# Shaping a minibinder for CutA

A tryptophan sits on one strand of CutA, the divalent-cation tolerance protein from a Candidatus Poseidoniales archaeon. Its broad ring belongs to a site that also includes tyrosines, prolines and several acidic side chains. Here we follow changes to a 90-residue minibinder aimed at that surface.

Target sequence: MALVLMFTTCPDSAVASELANGTLDAGLAVCILQAPVESLYDWQGKREAEGEVVALFKTSVAKADDLEKWLAENHPYEVPAIIRIGARANESYADWLAEVLEA

Starting binder: GSEELVIVFREGHPYPVPRSEKGARKLARFLARFLAPYVVRVEVDVEEETVRIWLDASDLSDEEVAEIIKVVRSLARRATAYAVELHISR

Here is the predicted structure of the unmutated complex.
């Protein structure tokens, strides 16, 4: 059963929770996972590491476009990473998710 | 209230961050919502490329103010290349 995972990054858990709560209030996502991560990158000739939070939104194919638009409009970054991942879940979970989003 | 703390976040971006009025206004809208109980005013100054936020922190502890400063600093580093000016009244 098809569903969509929407991935974005935030500076900390408070910002991630603000986005998560907004999508739940709008009926655009069912469950949001948050995870602290360390980003590694090179800047000005130096290897840097910086903490951030990944937010992973579970939604249906039918809601995915609206969720992506909502995140693009409401994320505090001008150019946020918002990455859509098409996925297949076990049937009972996907059915439950679709039912919650239709309610 | 005669005490006002002003903090300016102008640099320290971990990578190139876009510099546009659209992005600055997007951050301003987010901050107005995110800090809503305490926000007095939010302003985007396009000429000076600065987002300004005024907070009434009269009912906040030092620890709560510190957390707000930390979040605003994190956002200023990543969200916009505009300067972010945070005005906190106690």

The binder meets CutA through a loop (interface residues 14 to 20), a first helix (26 to 34) and a second helix (the 70s). All structures, and all gains or losses in binding, are computed rather than measured. Each round modifies the baseline, the best design so far.

## Round 1

Changing proline 16 to phenylalanine and serine 74 to alanine greatly improves predicted affinity. Both enter the baseline.

In the binder's loop, Pro16 rested against target Trp43. Phe16 instead meets Tyr41 and Glu50, while binder His13 and Pro14 take up Trp43 and Tyr15 gains Tyr41. Ala74 keeps serine's contact with target Pro11, though binder Arg78 loses some packing against Glu50. Fuller coverage of the target's aromatic rings may explain the gain, but neither change is tested alone.

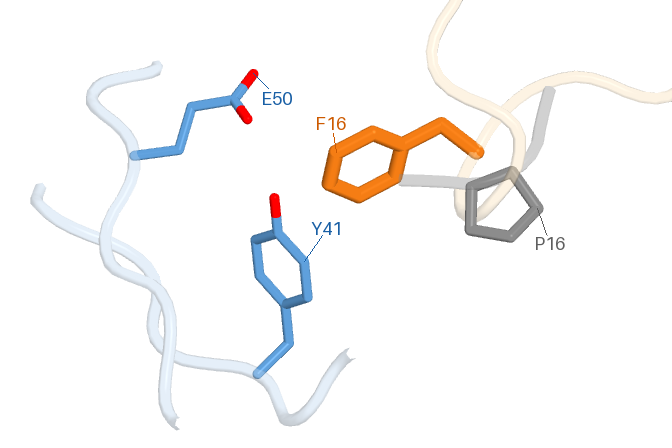
Proline 16 to phenylalanine near target Tyr41 and Glu50, with the old binder laid onto the new pose (old side chain gray, new orange, target residues blue). Throughout, dashed lines are the polar contacts of just the one model drawn; a bond that most other predictions lack is treated as absent in the text.

## Round 2

With tyrosine 15 to proline and alanine 79 to valine, the mutant should bind far less avidly than the baseline.

Binder Tyr15 lay against target Tyr41 and Trp43, and Ala79 only grazed Pro76 and Tyr77. The variant cannot be placed reliably on CutA. Proline removes an aromatic ring and constrains the loop, while branched valine may crowd the second helix. Either could be responsible.

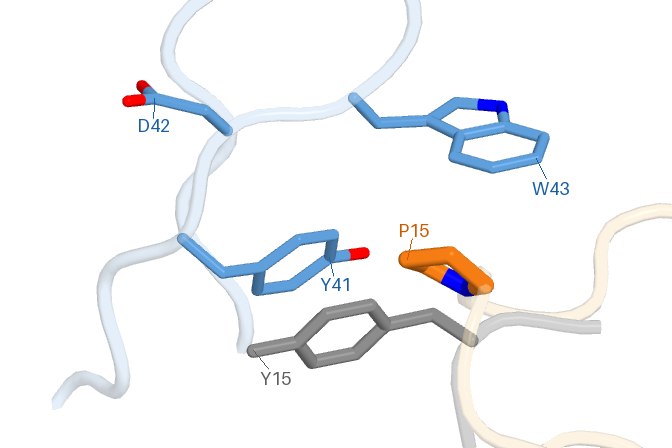
Tyrosine 15 to proline, with target Tyr41, Asp42 and Trp43.

## Round 3

Between the baseline and a variant with phenylalanine 30 to methionine and leucine 75 to glutamine, the baseline is predicted to bind far better.

Binder Phe30 and Leu75 converge from separate helices on target Val15 and Pro76. Phe30 also touches Glu18, and Leu75 touches Pro11. A flexible chain and a polar amide plausibly cover this largely nonpolar patch poorly, and no dependable binding arrangement emerges.

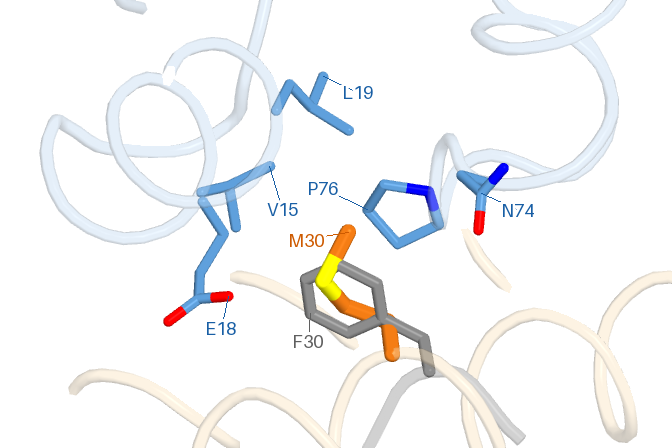
Phenylalanine 30 to methionine, with target Val15, Glu18 and Pro76.

## Round 4

For modelled binding, arginine 78 to aspartate is strongly detrimental.

Binder Arg78 formed salt bridges with target Glu50 and Glu52. Asp78 still lies against Tyr77 and hydrogen-bonds to it, but puts a negative charge near Glu50. Binder Phe16 also loses touch with that glutamate. Trading attraction for repulsion is the likely cost.

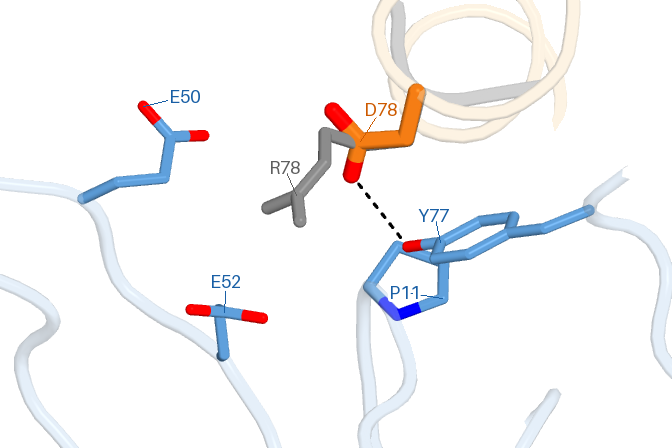
Arginine 78 to aspartate, with target Glu50, Glu52 and Tyr77.

## Round 5

A variant with tyrosine 15 to tryptophan and phenylalanine 34 to tyrosine has lower predicted affinity than the baseline.

Binder Trp15 keeps both target partners, Tyr41 and Trp43, so the larger ring finds nothing new. On the first helix, Tyr34 retains target Glu18 but loses Ala14. That lost nonpolar contact might matter, although the pairing leaves the cause open.

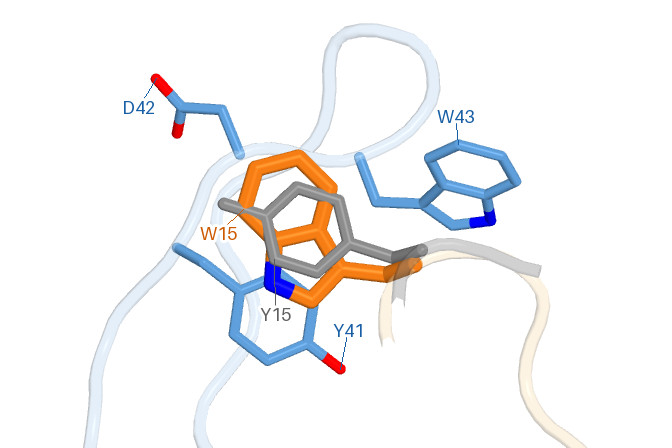
Tyrosine 15 to tryptophan, with target Tyr41, Asp42 and Trp43.

## Round 6

Changing lysine 22 to arginine and lysine 70 to arginine leaves predicted affinity about as it is. The baseline stays.

Binder Arg22 leans on target Glu78 as lysine did. Arg70 turns a glancing contact with target Asp12 into a salt bridge, but binder Glu67 now sits near that same negative charge, and Ala74 loses target Pro11. These effects may cancel.

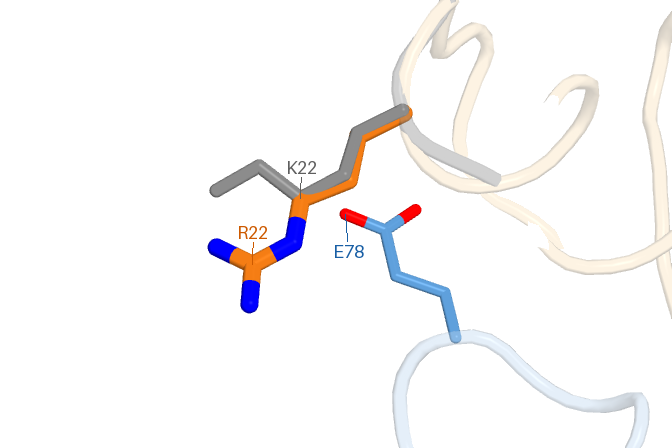
Lysine 22 to arginine, beside target Glu78.

## Round 7

The mutant with lysine 22 to valine and leucine 75 to phenylalanine is expected to bind much less avidly than the baseline.

Valine shortens and neutralizes the binder side chain beside target Glu78. Phenylalanine puts a rigid ring where leucine nestled among target Pro11, Val15 and Pro76. Either might disturb the fit, and the resulting complex is too uncertain to read.

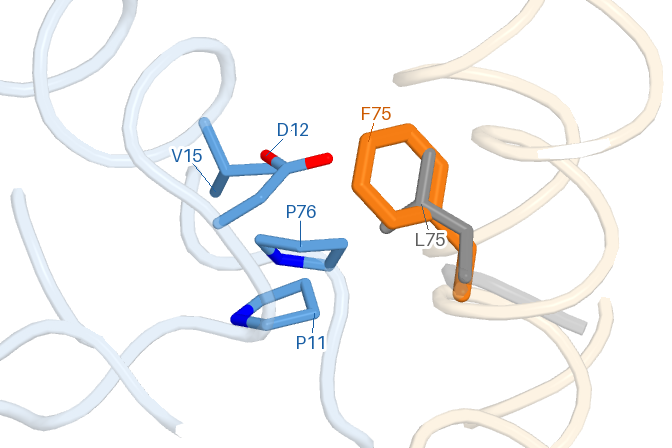
Leucine 75 to phenylalanine, with target Pro11, Val15 and Pro76.

## Round 8

Comparing valine 71 to threonine with the baseline, the better predicted binder is the variant. Thr71 carries forward.

On the binder's second helix, Val71 rested against target Asp12. Threonine has nearly the same shape, with a hydroxyl replacing one methyl. It keeps the contact and adds a hydrogen bond to Asp12, which probably accounts for the gain.

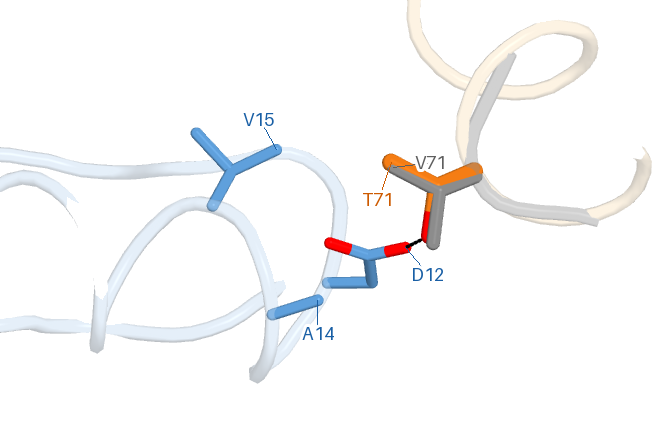
Valine 71 to threonine, with target Asp12, Ala14 and Val15.

## Round 9

As far as predicted binding goes, leucine 75 to arginine is very harmful.

The binder gives up leucine's contacts with target Pro11, Val15 and Pro76, and its placement becomes uncertain. Although the wider site is acidic, these immediate neighbours are nonpolar and probably cannot accommodate a long, charged chain.

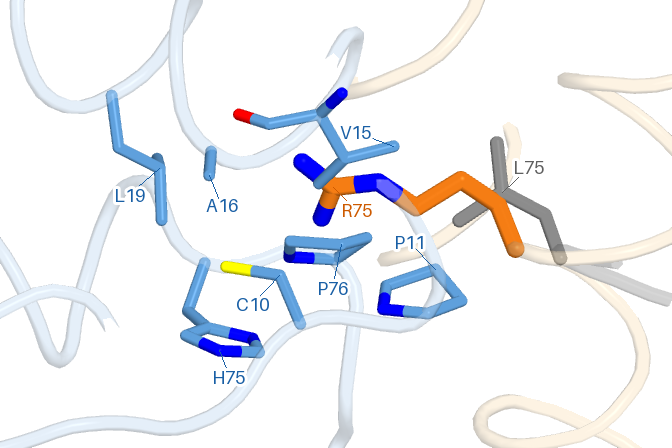
Leucine 75 to arginine, with the variant laid onto the earlier design's pose near target Pro11, Val15 and Pro76.

## Round 10

Leucine 75 to phenylalanine, now on its own, gives far lower computed affinity than the baseline.

Again the binder finds no convincing placement, so this change is damaging even without round 7's valine. Phenylalanine is hydrophobic too, which suggests that target Pro11, Val15 and Pro76 also select for size and shape.

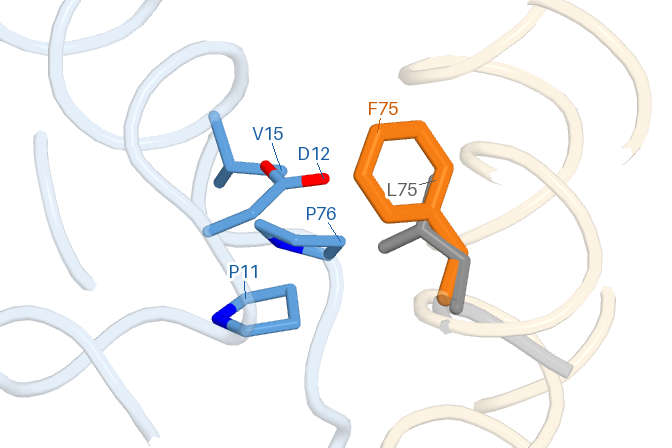
Leucine 75 to phenylalanine, with target Pro11, Asp12, Val15 and Pro76.

## Round 11

Changing phenylalanine 16 to methionine and arginine 77 to tryptophan sharply weakens predicted affinity.

Binder Met16 makes no lasting contact where phenylalanine met target Tyr41. Binder Pro14 picks up Tyr41, but His13 and Tyr15 release Trp43. Meanwhile, binder Trp77 offers only a hydrogen bond to target Glu50, replacing arginine's salt bridge and packing. Both losses could contribute.

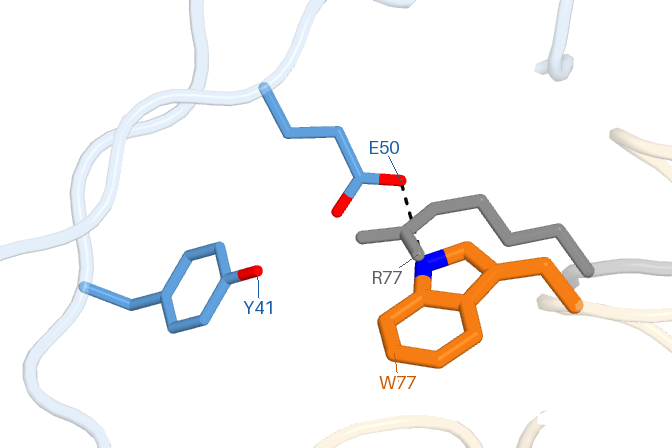
Arginine 77 to tryptophan, with target Tyr41 and Glu50.

## Round 12

With alanine 74 to glutamate and arginine 77 to isoleucine, the mutant should hold the target far more weakly than the baseline.

Binder Glu74 still touches target Pro11, but Ile77 has no stable partner, so its position's salt bridge to Glu50 disappears. Binder Arg78 gains contacts with target Pro11 and the Gly51 backbone while losing its bridge to Glu52. Removing positive charge and adding negative charge probably both suit this acidic surface poorly.

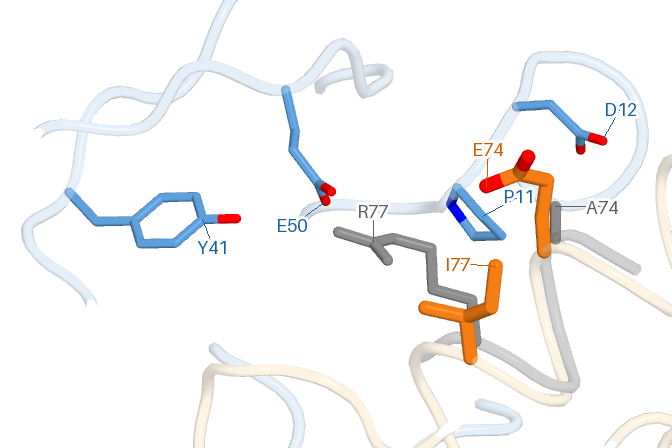
Arginine 77 to isoleucine and alanine 74 to glutamate, with target Pro11, Asp12, Tyr41 and Glu50.

## Round 13

Set against a variant with leucine 27 to asparagine and phenylalanine 34 to threonine, the baseline is by far the better modelled binder.

Binder Leu27 only brushed target Pro76, while Phe34 covered Ala14 and Glu18. With smaller or more polar residues at both positions, the complex is poorly defined. The first helix may lose grip on CutA, internal support, or both.

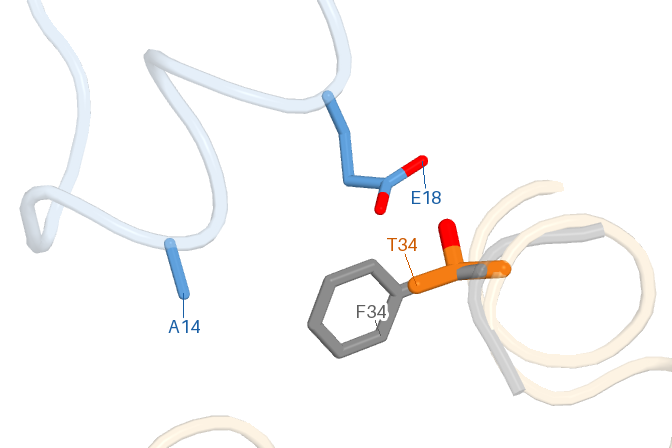
Phenylalanine 34 to threonine, with target Ala14 and Glu18.

## Round 14

For predicted binding, phenylalanine 30 to leucine is severely detrimental.

Binder Phe30 spanned target Val15, Glu18 and Pro76. Leucine preserves the nonpolar character, yet yields no trustworthy complex. Consistent with the methionine variant in round 3, the position seems to need the ring's breadth.

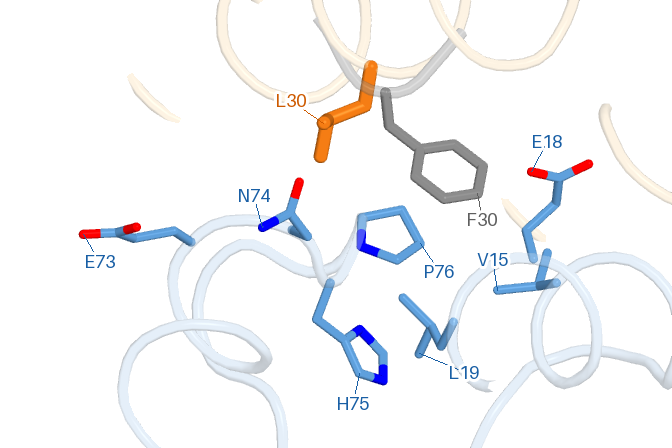
Phenylalanine 30 to leucine, with target Val15, Glu18 and Pro76.

## Round 15

A variant with proline 18 to tyrosine and alanine 74 to leucine has higher predicted affinity than the baseline. Both changes carry forward.

In the binder's loop, Pro18 skimmed target Glu78, whereas Tyr18 settles against it. Binder Leu74 keeps target Pro11 and also reaches Asp12. Each larger side chain adds contact, a plausible source of the gain, though their shares are unknown.

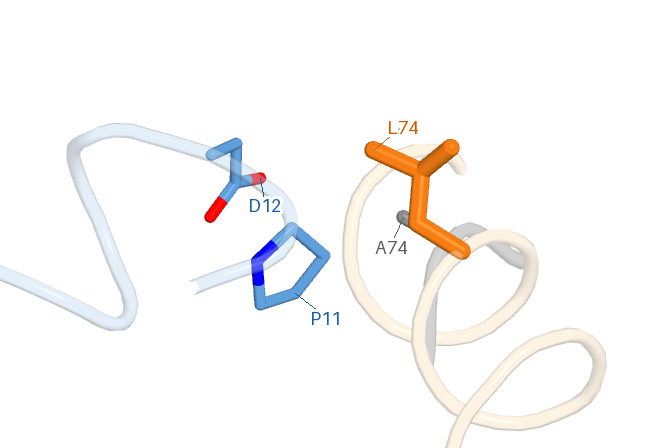
Alanine 74 to leucine, with target Pro11 and Asp12.

## Round 16

Changing proline 14 to methionine weakens predicted affinity.

Binder Pro14 and Met14 both lie against target Trp43, so the contacts do not explain the drop. Proline's rigidity may help hold the loop in shape.

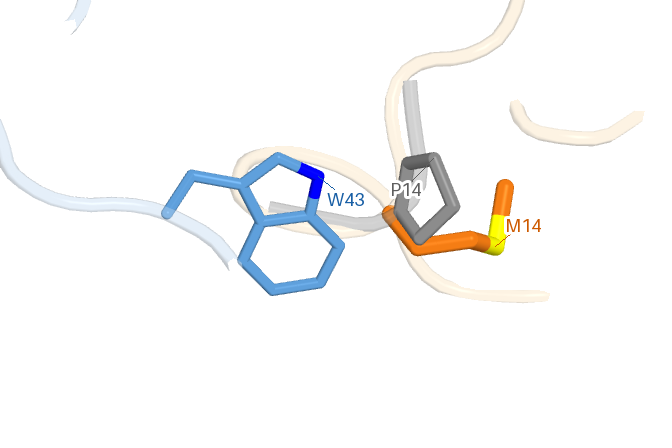
Proline 14 to methionine, beside target Trp43.

## Round 17

The mutant with phenylalanine 34 to arginine and leucine 75 to asparagine should bind much less avidly than the baseline.

Binder Arg34 forms a salt bridge with target Glu18 but gives up Ala14, and Asn75 makes only faint contact with Pro11, Val15 and Pro76. Binder Thr71 loses target Asp12, and Lys26 stops leaning on Tyr77. Binder Val17, Tyr18 and Arg78 gain contacts with target Glu78, apparently too little to offset the lost packing.

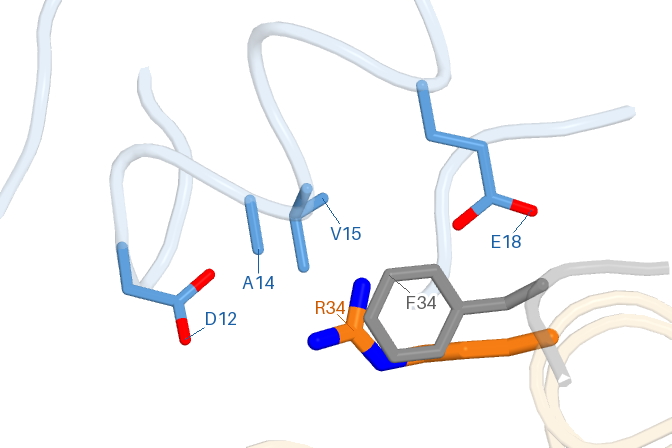
Phenylalanine 34 to arginine, with target Ala14 and Glu18.

## Round 18

Between the baseline and a variant with lysine 26 to tyrosine and leucine 75 to alanine, predictions strongly favor the baseline.

Binder Lys26 hydrogen-bonded to the backbone of target Ala72, His75 and Tyr77, a network that tyrosine's single hydroxyl is unlikely to reproduce. Alanine also strips away most of leucine's nonpolar surface. Either loss could explain why the binder has no well-defined position.

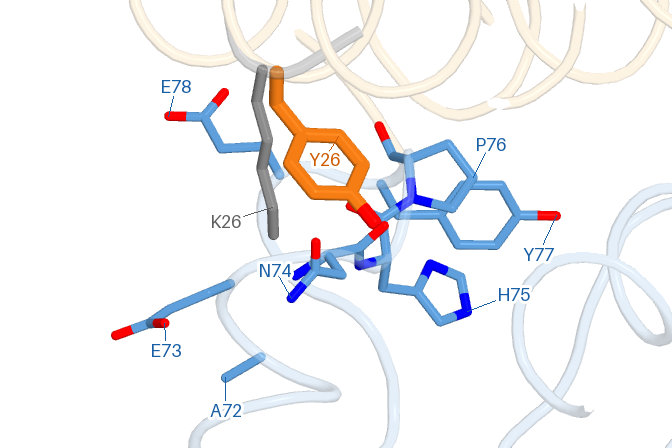
Lysine 26 to tyrosine, with the variant laid onto the earlier design's pose near target Ala72, His75 and Tyr77.

## What CutA wants from a binder

The best design comes from round 15 and carries Phe16, Tyr18, Thr71 and Leu74. Its interface is modelled with confidence, and it is predicted to bind far better than the starting design.

Final binder: GSEELVIVFREGHPYFVYRSEKGARKLARFLARFLAPYVVRVEVDVEEETVRIWLDASDLSDEEVAEIIKTVRLLARRATAYAVELHISR

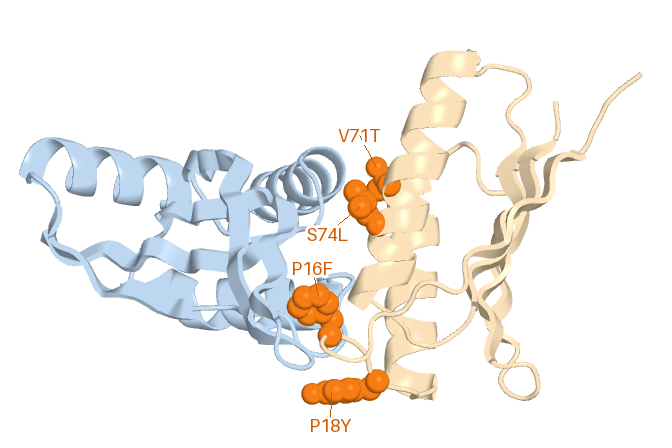
The final complex, with the target pale blue, the binder pale orange and side chains that differ from the start as orange spheres.

The predictions favor a closely fitted nonpolar centre, with binder Phe30 and Leu75 over target Val15 and Pro76, flanked by Phe34 and Leu74. In the binder's loop, they favor rings: His13, Pro14, Tyr15 and Phe16 against target Tyr41 and Trp43, and Tyr18 against Glu78.

Around these, the favored polar side chains have specific partners. Binder Arg77 and Arg78 meet the target's Glu50 and Glu52 pair, Thr71 hydrogen-bonds to Asp12, and Lys26 binds the backbone around His75. Support is clearest for Pro14, Phe30, Thr71, Leu75 and Arg78, where single changes isolate the effect.

The predictions argue against negative charge facing Glu50, stripping rings from the loop, and reshaping positions 30 or 75, even with another hydrophobic residue.